# Minibinder substitutions against a Hymenobacter STAS/SEC14 domain-containing protein

Target sequence: MILTLPAIRAQFLASPSLLRFQWNTTCTNPQAFRQGMDSVAQLIEQKNIRQALVDMNDLPSMGLDDQAWVATTWLPRVAKGAVQRVALVLPMHNMYNQLVVESLVRTERAFMNYDIQFFSNTAEAADWLLGDEPPMLAALHSEWPYSNTVSSALAS

Starting binder, 86 residues: SEEERRRREREFLRAVAKMLLEQMGVEKLDGELTEEVIDAVADVLATARAGAVSAAELARDLVELFGEYDDLEEIRRIFIEKNFGN

Predicted complex (target, then binder):
């Protein structure tokens, strides 16, 4: 099921309780960033999300205030939930965001109880999460692209 | 236990403080001064989580003071006056 959140496009699979999300390319407003992140955290809590696929390619550049907020507030909130595996697709064309994301993960990994893995693309990330569930993997891939047609025409 | 939870939370805030200092480009000055900067930033992060204050602005102000002054007590006095007032 595709969900439109503030600044974020999300996909929810009820079994095996997976959330995929990616930022909208048109969002650069810091207030929209935190509103979208709060909506994701609420979904993770309400749906007891066990697995997450996070595509960071269109992540807005985070200033130090947003980095501090993510580190001290957002990540600890999500870590209290049911999340067990997180696949992060690195923003390979944005070196600043790649360094920030890697720094956050390096810092937080010792304090979180879930497995985080980095990937260069969504296909490998999805395979790691759903490789043993081919029907769900196929559903993930087939549902996502077509409900994002307008964004795909603008984003690349 | 509550005491173990408080200890882990402090360790966590110190780890985040180190991360932010690295992102600011703060270099190691002196072993003692570096630890005091980390602890000061961690205290700011703890305070900012409770309120609407920008933790990164306060941390940046601290880093600037440590770069400008050598006396820790003077740094604390100036920081408190600048950010909290009388």
């Amino acid at each position: 099921m595709i969900l439109t959140l503030p600044a974020i496009r999300a996909q929810f699979l009820a079994s095996p309780s997976l959330l995929r999300f990616q930022w909208n390319t048109t969002c650069t407003n810091p207030q929209a960033f935190r509103q979208g992140m709060d909506s994701v955290a609420q979904l993770i809590e309400q749906k007891n999300i066990r697995q997450a696929l996070v595509d960071m390619n269109d992540l807005p550049s985070m200033g130090l205030d947003d980095q501090a907020w993510v580190a001290t507030t957002w990540l600890p909130r999500v870590a209290k939930g049911a999340v067990q595996r997180v696949a992060l697709v690195l923003p390979m064309h944005n070196m600043y965001n790649q360094l920030v994301v890697e720094s956050l993960v390096r810092t937080e990994r010792a304090f979180m109880n879930y497995d985080i893995q980095f990937f260069s693309n969504t296909a490998e990330a999805a395979d790691w999460l759903l490789g043993d569930e081919p029907p769900m993997l196929a559903a993930l891939h087939s549902e996502w692209p077509y409900s994002n047609t307008v964004s795909s025409a603008l984003a690349s | 236990s509550e005491e173990e939870r408080r200890r882990r939370e402090r360790e966590f805030l110190r780890a985040v403080a180190k991360m932010l200092l690295e992102q600011m480009g703060v270099e190691k000055l002196d072993g003692e001064l570096t630890e005091e900067v980390i602890d000061a930033v961690a205290d700011v992060l703890a305070t900012a989580r409770a309120g609407a204050v920008s933790a990164a602005e306060l941390a940046r102000d601290l880093v600037e003071l440590f770069g400008e002054y050598d006396d820790l007590e003077e740094i604390r006095r100036i920081f408190i006056e600048k950010n909290f007032g009388n």

The site on this STAS/SEC14 protein was largely helical. Binder helix 1 laid F12, V16, M19 and L20 across a mostly nonpolar surface that included target A68, A71, L104 and F111. Nearby, binder S54 and the backbone of A56 hydrogen-bonded to target D65.

All structures and binding outcomes here were computed, and none came from measurement. Each variant was built on, and compared with, the best design so far, called the working design.

## Helix 1 and the start of helix 3

On a quick pass, A15G+S54N seemed to hurt predicted binding. Binder A15 had rested against target F111, and binder S54 had bonded to target D65. The variant could not be placed reliably, so its contacts were unknown. Glycine may have cost both a small nonpolar contact and helix stability.

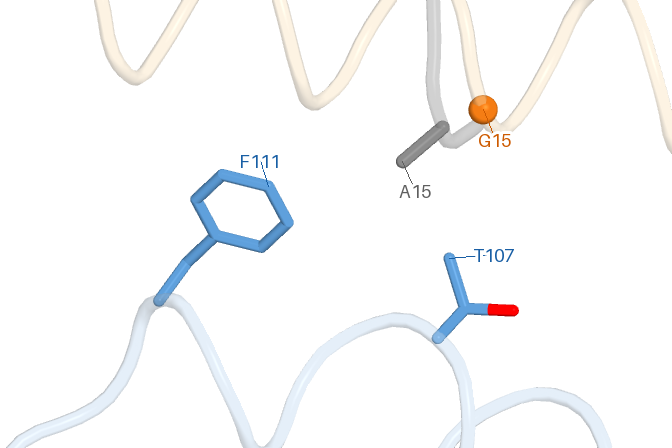
A15G overlaid on the earlier pose, with the old side chain in gray, the new residue in orange and target T107 and F111 in blue. These views use one predicted model apiece and draw its polar contacts as dashes; the text goes by what most predictions agree on, which may be fewer bonds.

For M19N+L20W, the computed call was weakened binding. Binder M19 had covered target S103, L104 and T107, while binder L20 met target A68. No dependable arrangement emerged. Asparagine may have been too short and polar for its patch, or tryptophan too bulky.

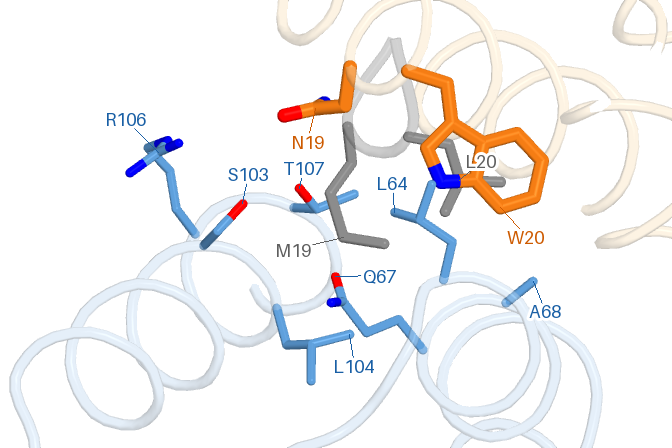
M19N+L20W overlaid on the earlier pose, near target A68, S103, L104 and T107.

With F12N+S54N+A56F, the binder was predicted to hold the target more loosely. Binder F12 had sat among target T72, P76, E108 and F111, and the other two positions had bonded to target D65. The new geometry was uncertain, leaving loss of the aromatic ring as only one plausible cause.

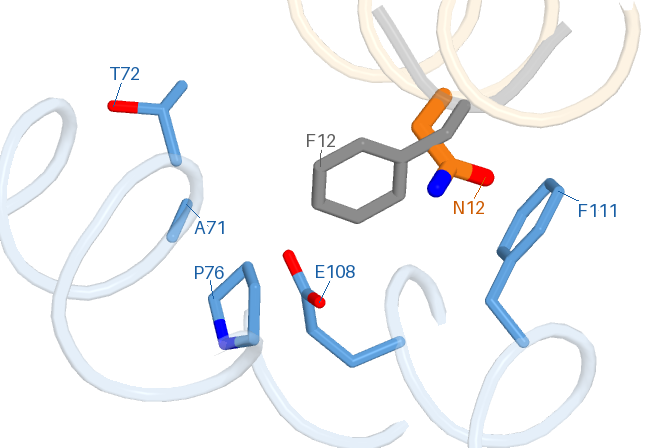
F12N overlaid on the earlier pose, among target T72, P76, E108 and F111.

The expected effect of M19L+Q23N+A56S was weaker binding. Binder Q23 and A56 had both leaned on target L64, and binder M19 had reached target L104. The shorter helix 1 side chains may have fallen short of their partners, but the modelled complex was too uncertain to tell.

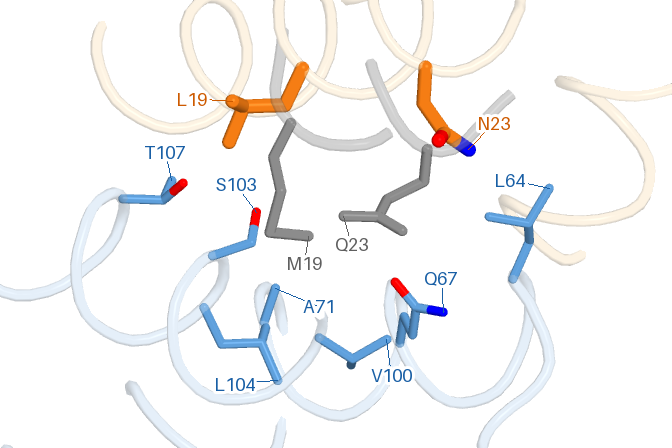
M19L+Q23N overlaid on the earlier pose, near target L64, Q67 and L104.

A56L+R60L produced weaker predicted binding. Binder A56 had fitted against target L64 and D65, whereas binder R60 only grazed that leucine. With no trustworthy placement for the variant, crowding at binder position 56 remained a guess.

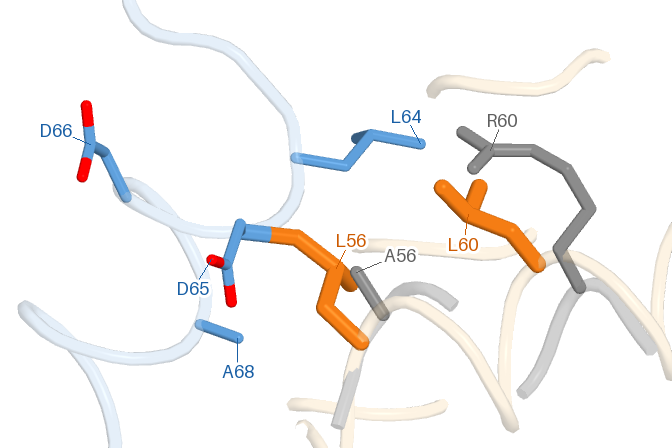
A56L+R60L beside target L64, D65, D66 and A68.

Variant E22D+L45P had lower computed affinity than the working design. Binder E22 had formed a salt bridge with target R106, and binder L45 had brushed target A68. This variant also lacked a reliable binding geometry. Aspartate has less reach than glutamate, and proline could have disrupted helix 2. The starting sequence remained the working design.

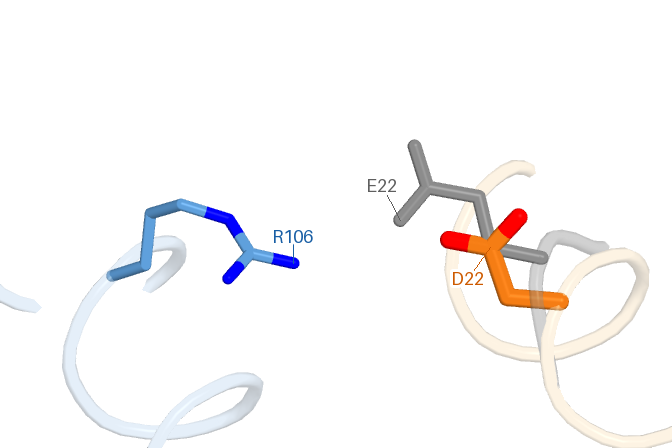
E22D overlaid on the earlier pose, near target R106.

## The helix 1 aromatic and the C-terminal region

A first look at F12Y+A55S+F84S suggested a gain in predicted binding, and all three were carried forward. Binder Y12 kept its ring against target E108 and F111 and added hydrogen bonds to target E108 and the A71 backbone. Tyrosine plausibly suited a nonpolar patch with polar partners at its edge, though its effect was not isolated.

Binder S55 lightly touched target R34 and D65, and binder position 84 had no persistent contact before or after. Elsewhere, binder Q23 gained a hydrogen bond to target Q67, while binder S54 lost its bond to target D65.

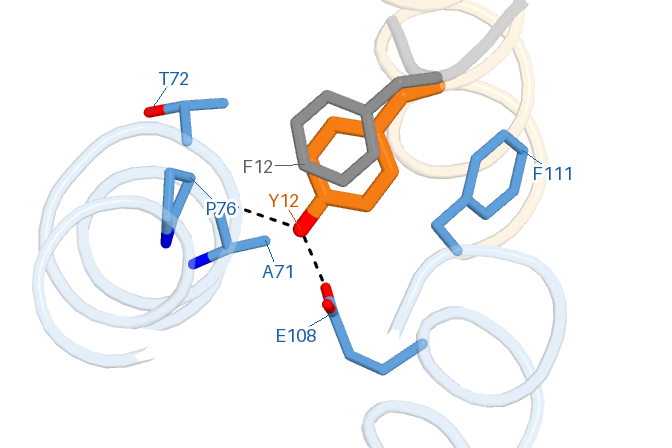
F12Y among target A71, T72, P76, E108 and F111.

The computed call on R8K+N83S was greatly improved binding, and both were kept. Binder position 8 stayed at the fringe of target F111. In the binder's C-terminal loop, S83 still lay against target D65 but lacked asparagine's hydrogen bond to the target L64 backbone. These local changes did not explain the gain. The smaller residue may have let the interface settle, since binder L20 and L58 now met target A68, and binder S55 met target W69.

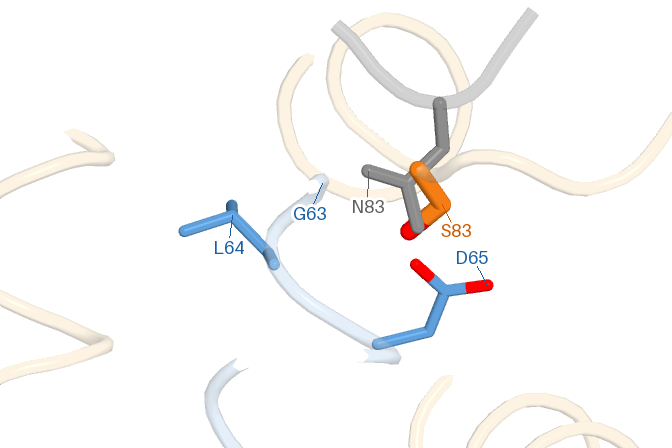
N83S beside target G63, L64 and D65.

## Helices 2, 3 and 4 and their neighbors

With L45V+R49K+K82Y, the modelled binder was far looser than the working design. On binder helix 2, V45 made only slight contact, and K49 traded target P76 for contact and a hydrogen bond with target T72. On helix 4, Y82 still touched target L64, but their backbones were no longer hydrogen-bonded. Binder Q23, S55 and L58 also lost target Q67, W69 and A68, respectively, suggesting a wider disturbance that the new contacts did not repay.

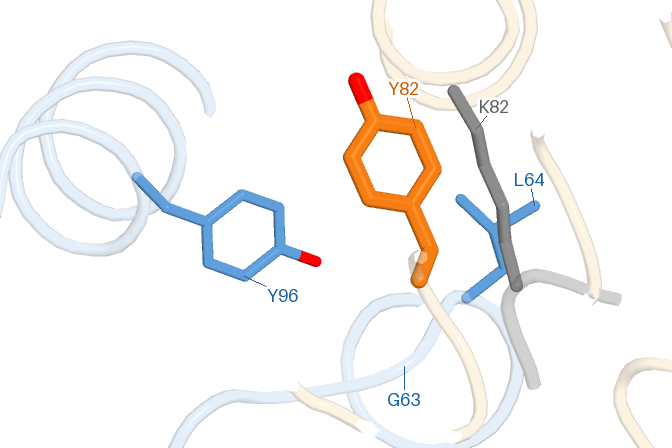
K82Y near target G63, L64 and Y96.

The predicted effect of A56S+D71E was stronger binding, and the pair joined the working design. Binder A56 no longer had a lasting contact, and serine there just reached target R34. Binder loop position 71 made no stable contact in either form. The benefit may have been indirect, as binder L58 gained target W69 and binder S84 gained target P30. A56S had earlier appeared in a losing variant, so its companions or surroundings probably mattered.

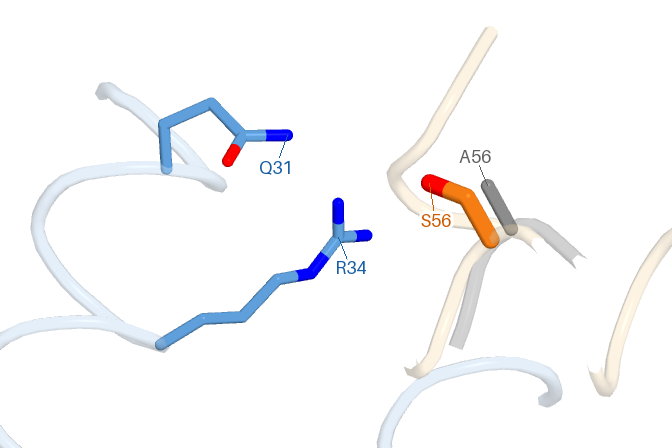
A56S near target Q31 and R34.

L58E+S83K produced much weaker modelled binding. Binder L58 had nestled against target A68 and W69, and binder S83 against target D65. Neither replacement held a contact, and the binder shifted. Glutamate was probably a poor match for that nonpolar patch, and lysine formed no salt bridge despite the target's acidic residues.

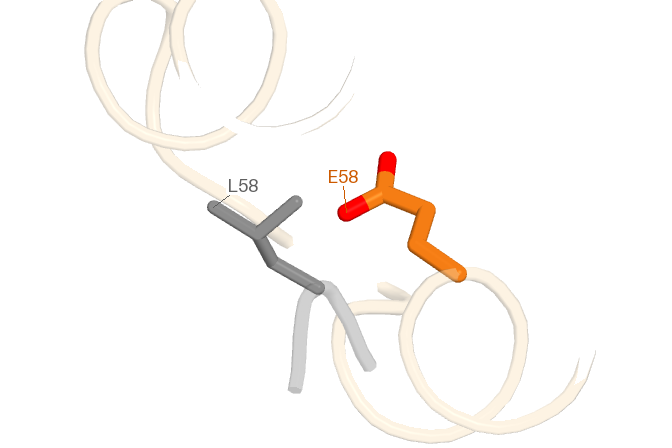
L58E with the old binder overlaid on the new pose and no target residue close enough to draw.

Variant A15T+S56G showed lower predicted affinity. On binder helix 1, T15 made fuller contact with target T107 and F111 than alanine had, while binder G56 lost the light touch on target R34. The contacts offered little explanation. Both new residues favor helices less than those they replaced, which may have contributed.

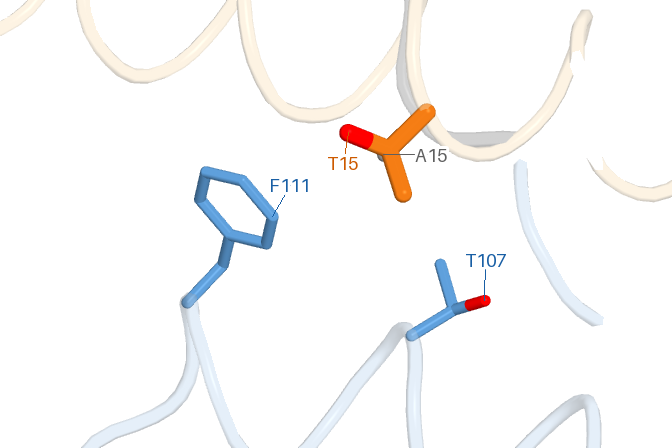
A15T beside target T107 and F111.

On a quick pass, E11M+R49W+A52V seemed to hurt predicted binding badly. Binder M11 lost the contact glutamate had made with target F111. The binder moved, with position 49 going from target P76 to L64, and position 52 from the edge of target T73 to that of S61. Binder Y12 also lost its packing against target E108 and M112. The large tryptophan may have favored a different seating at helix 1's expense.

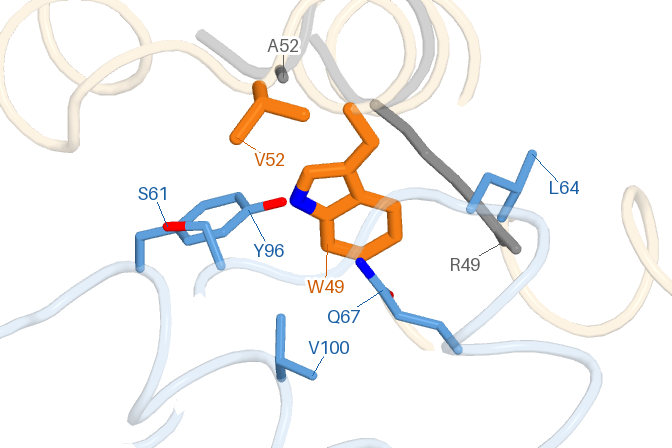
R49W+A52V near target S61, L64, Q67 and Y96, with the old binder overlaid on the new pose.

## Around target D65 and D66

For S83N+S84F, which restored two starting residues, the computed call was greatly weakened binding. By then, binder S84 touched target P30 and hydrogen-bonded to target D66, the G63 backbone and, through its own backbone, D65. Phenylalanine kept none of this, and binder N83 only skimmed the surface. Binder S55 also lost its bonds to target D66 and the D65 backbone. This polar patch appeared to suit a small hydroxyl-bearing residue better than a bulky ring.

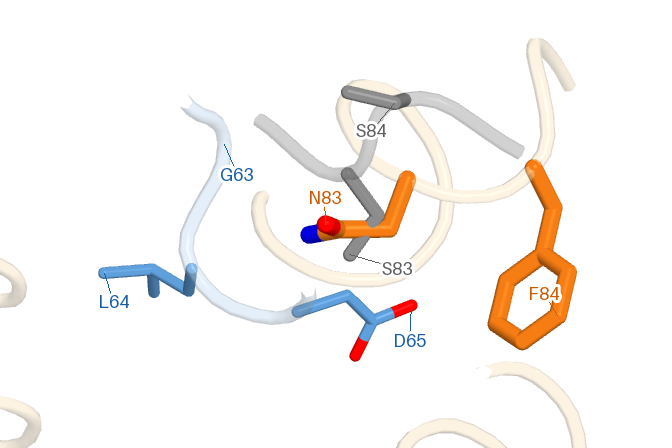
S83N+S84F near target G63, L64 and D65, with the old binder overlaid on the new pose.

With M19R+A52L+S55Y, the result was a far looser binder in the prediction. Binder R19 stayed against target L104 and added hydrogen bonds to target Q67 and S103. Binder Y55 bonded to target R34, D65 and D66, while binder L52 lost a faint contact with target T73. Meanwhile, binder Y12 lost target M112 and binder L58 lost target W69. Disturbed packing, or the cost of partly burying arginine, may have outweighed the new bonds.

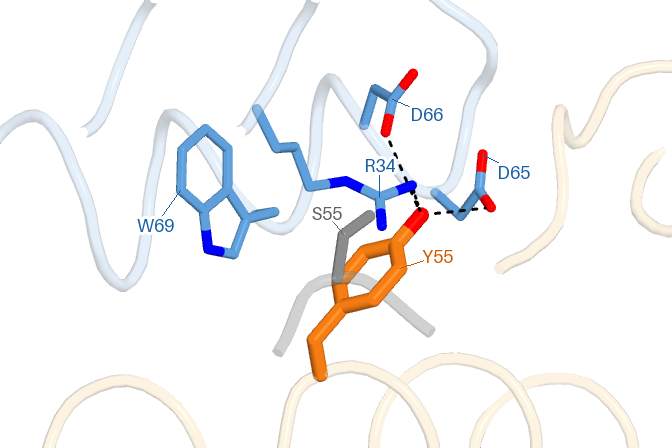
S55Y among target R34, D65, D66 and W69.

## The whole interface

The best design carried R8K+F12Y+A55S+A56S+D71E+N83S+F84S. It was predicted to bind far better than the start, with a confidently modelled interface.

Final sequence: SEEERRRKEREYLRAVAKMLLEQMGVEKLDGELTEEVIDAVADVLATARAGAVSSSELARDLVELFGEYDELEEIRRIFIEKSSGN

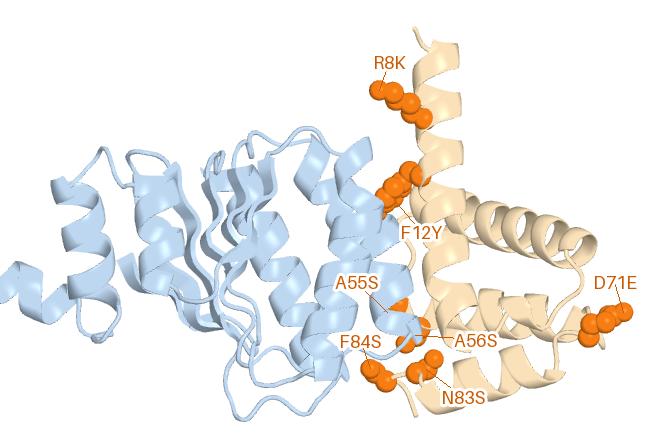
The final complex, with the target in pale blue, the binder in pale orange and side chains that differ from the start as orange spheres.

The predictions favored an aromatic residue able to hydrogen-bond at binder position 12, where tyrosine lay among target A71, E108, F111 and M112. They also favored designs that kept binder V16, M19, L20, M24 and L58 nonpolar over target L64, A68, W69, A71 and L104, with binder Q23 reaching target Q67.

Around target D65 and D66, the preference was for small polar side chains, with serine at binder positions 55, 83 and 84. Backbone hydrogen bonds from binder K82 to target L64 and from binder G85 to target D65 completed that edge, alongside packing from binder F79.

The predictions disfavored variants with charge at binder position 19 or 58, bulky rings at 49, 55, 82 or 84, or glycine or proline introduced into helices. Because substitutions always came in groups, each of these preferences remained an inference. Added hydrogen bonds did not ensure better predicted binding when existing packing was lost.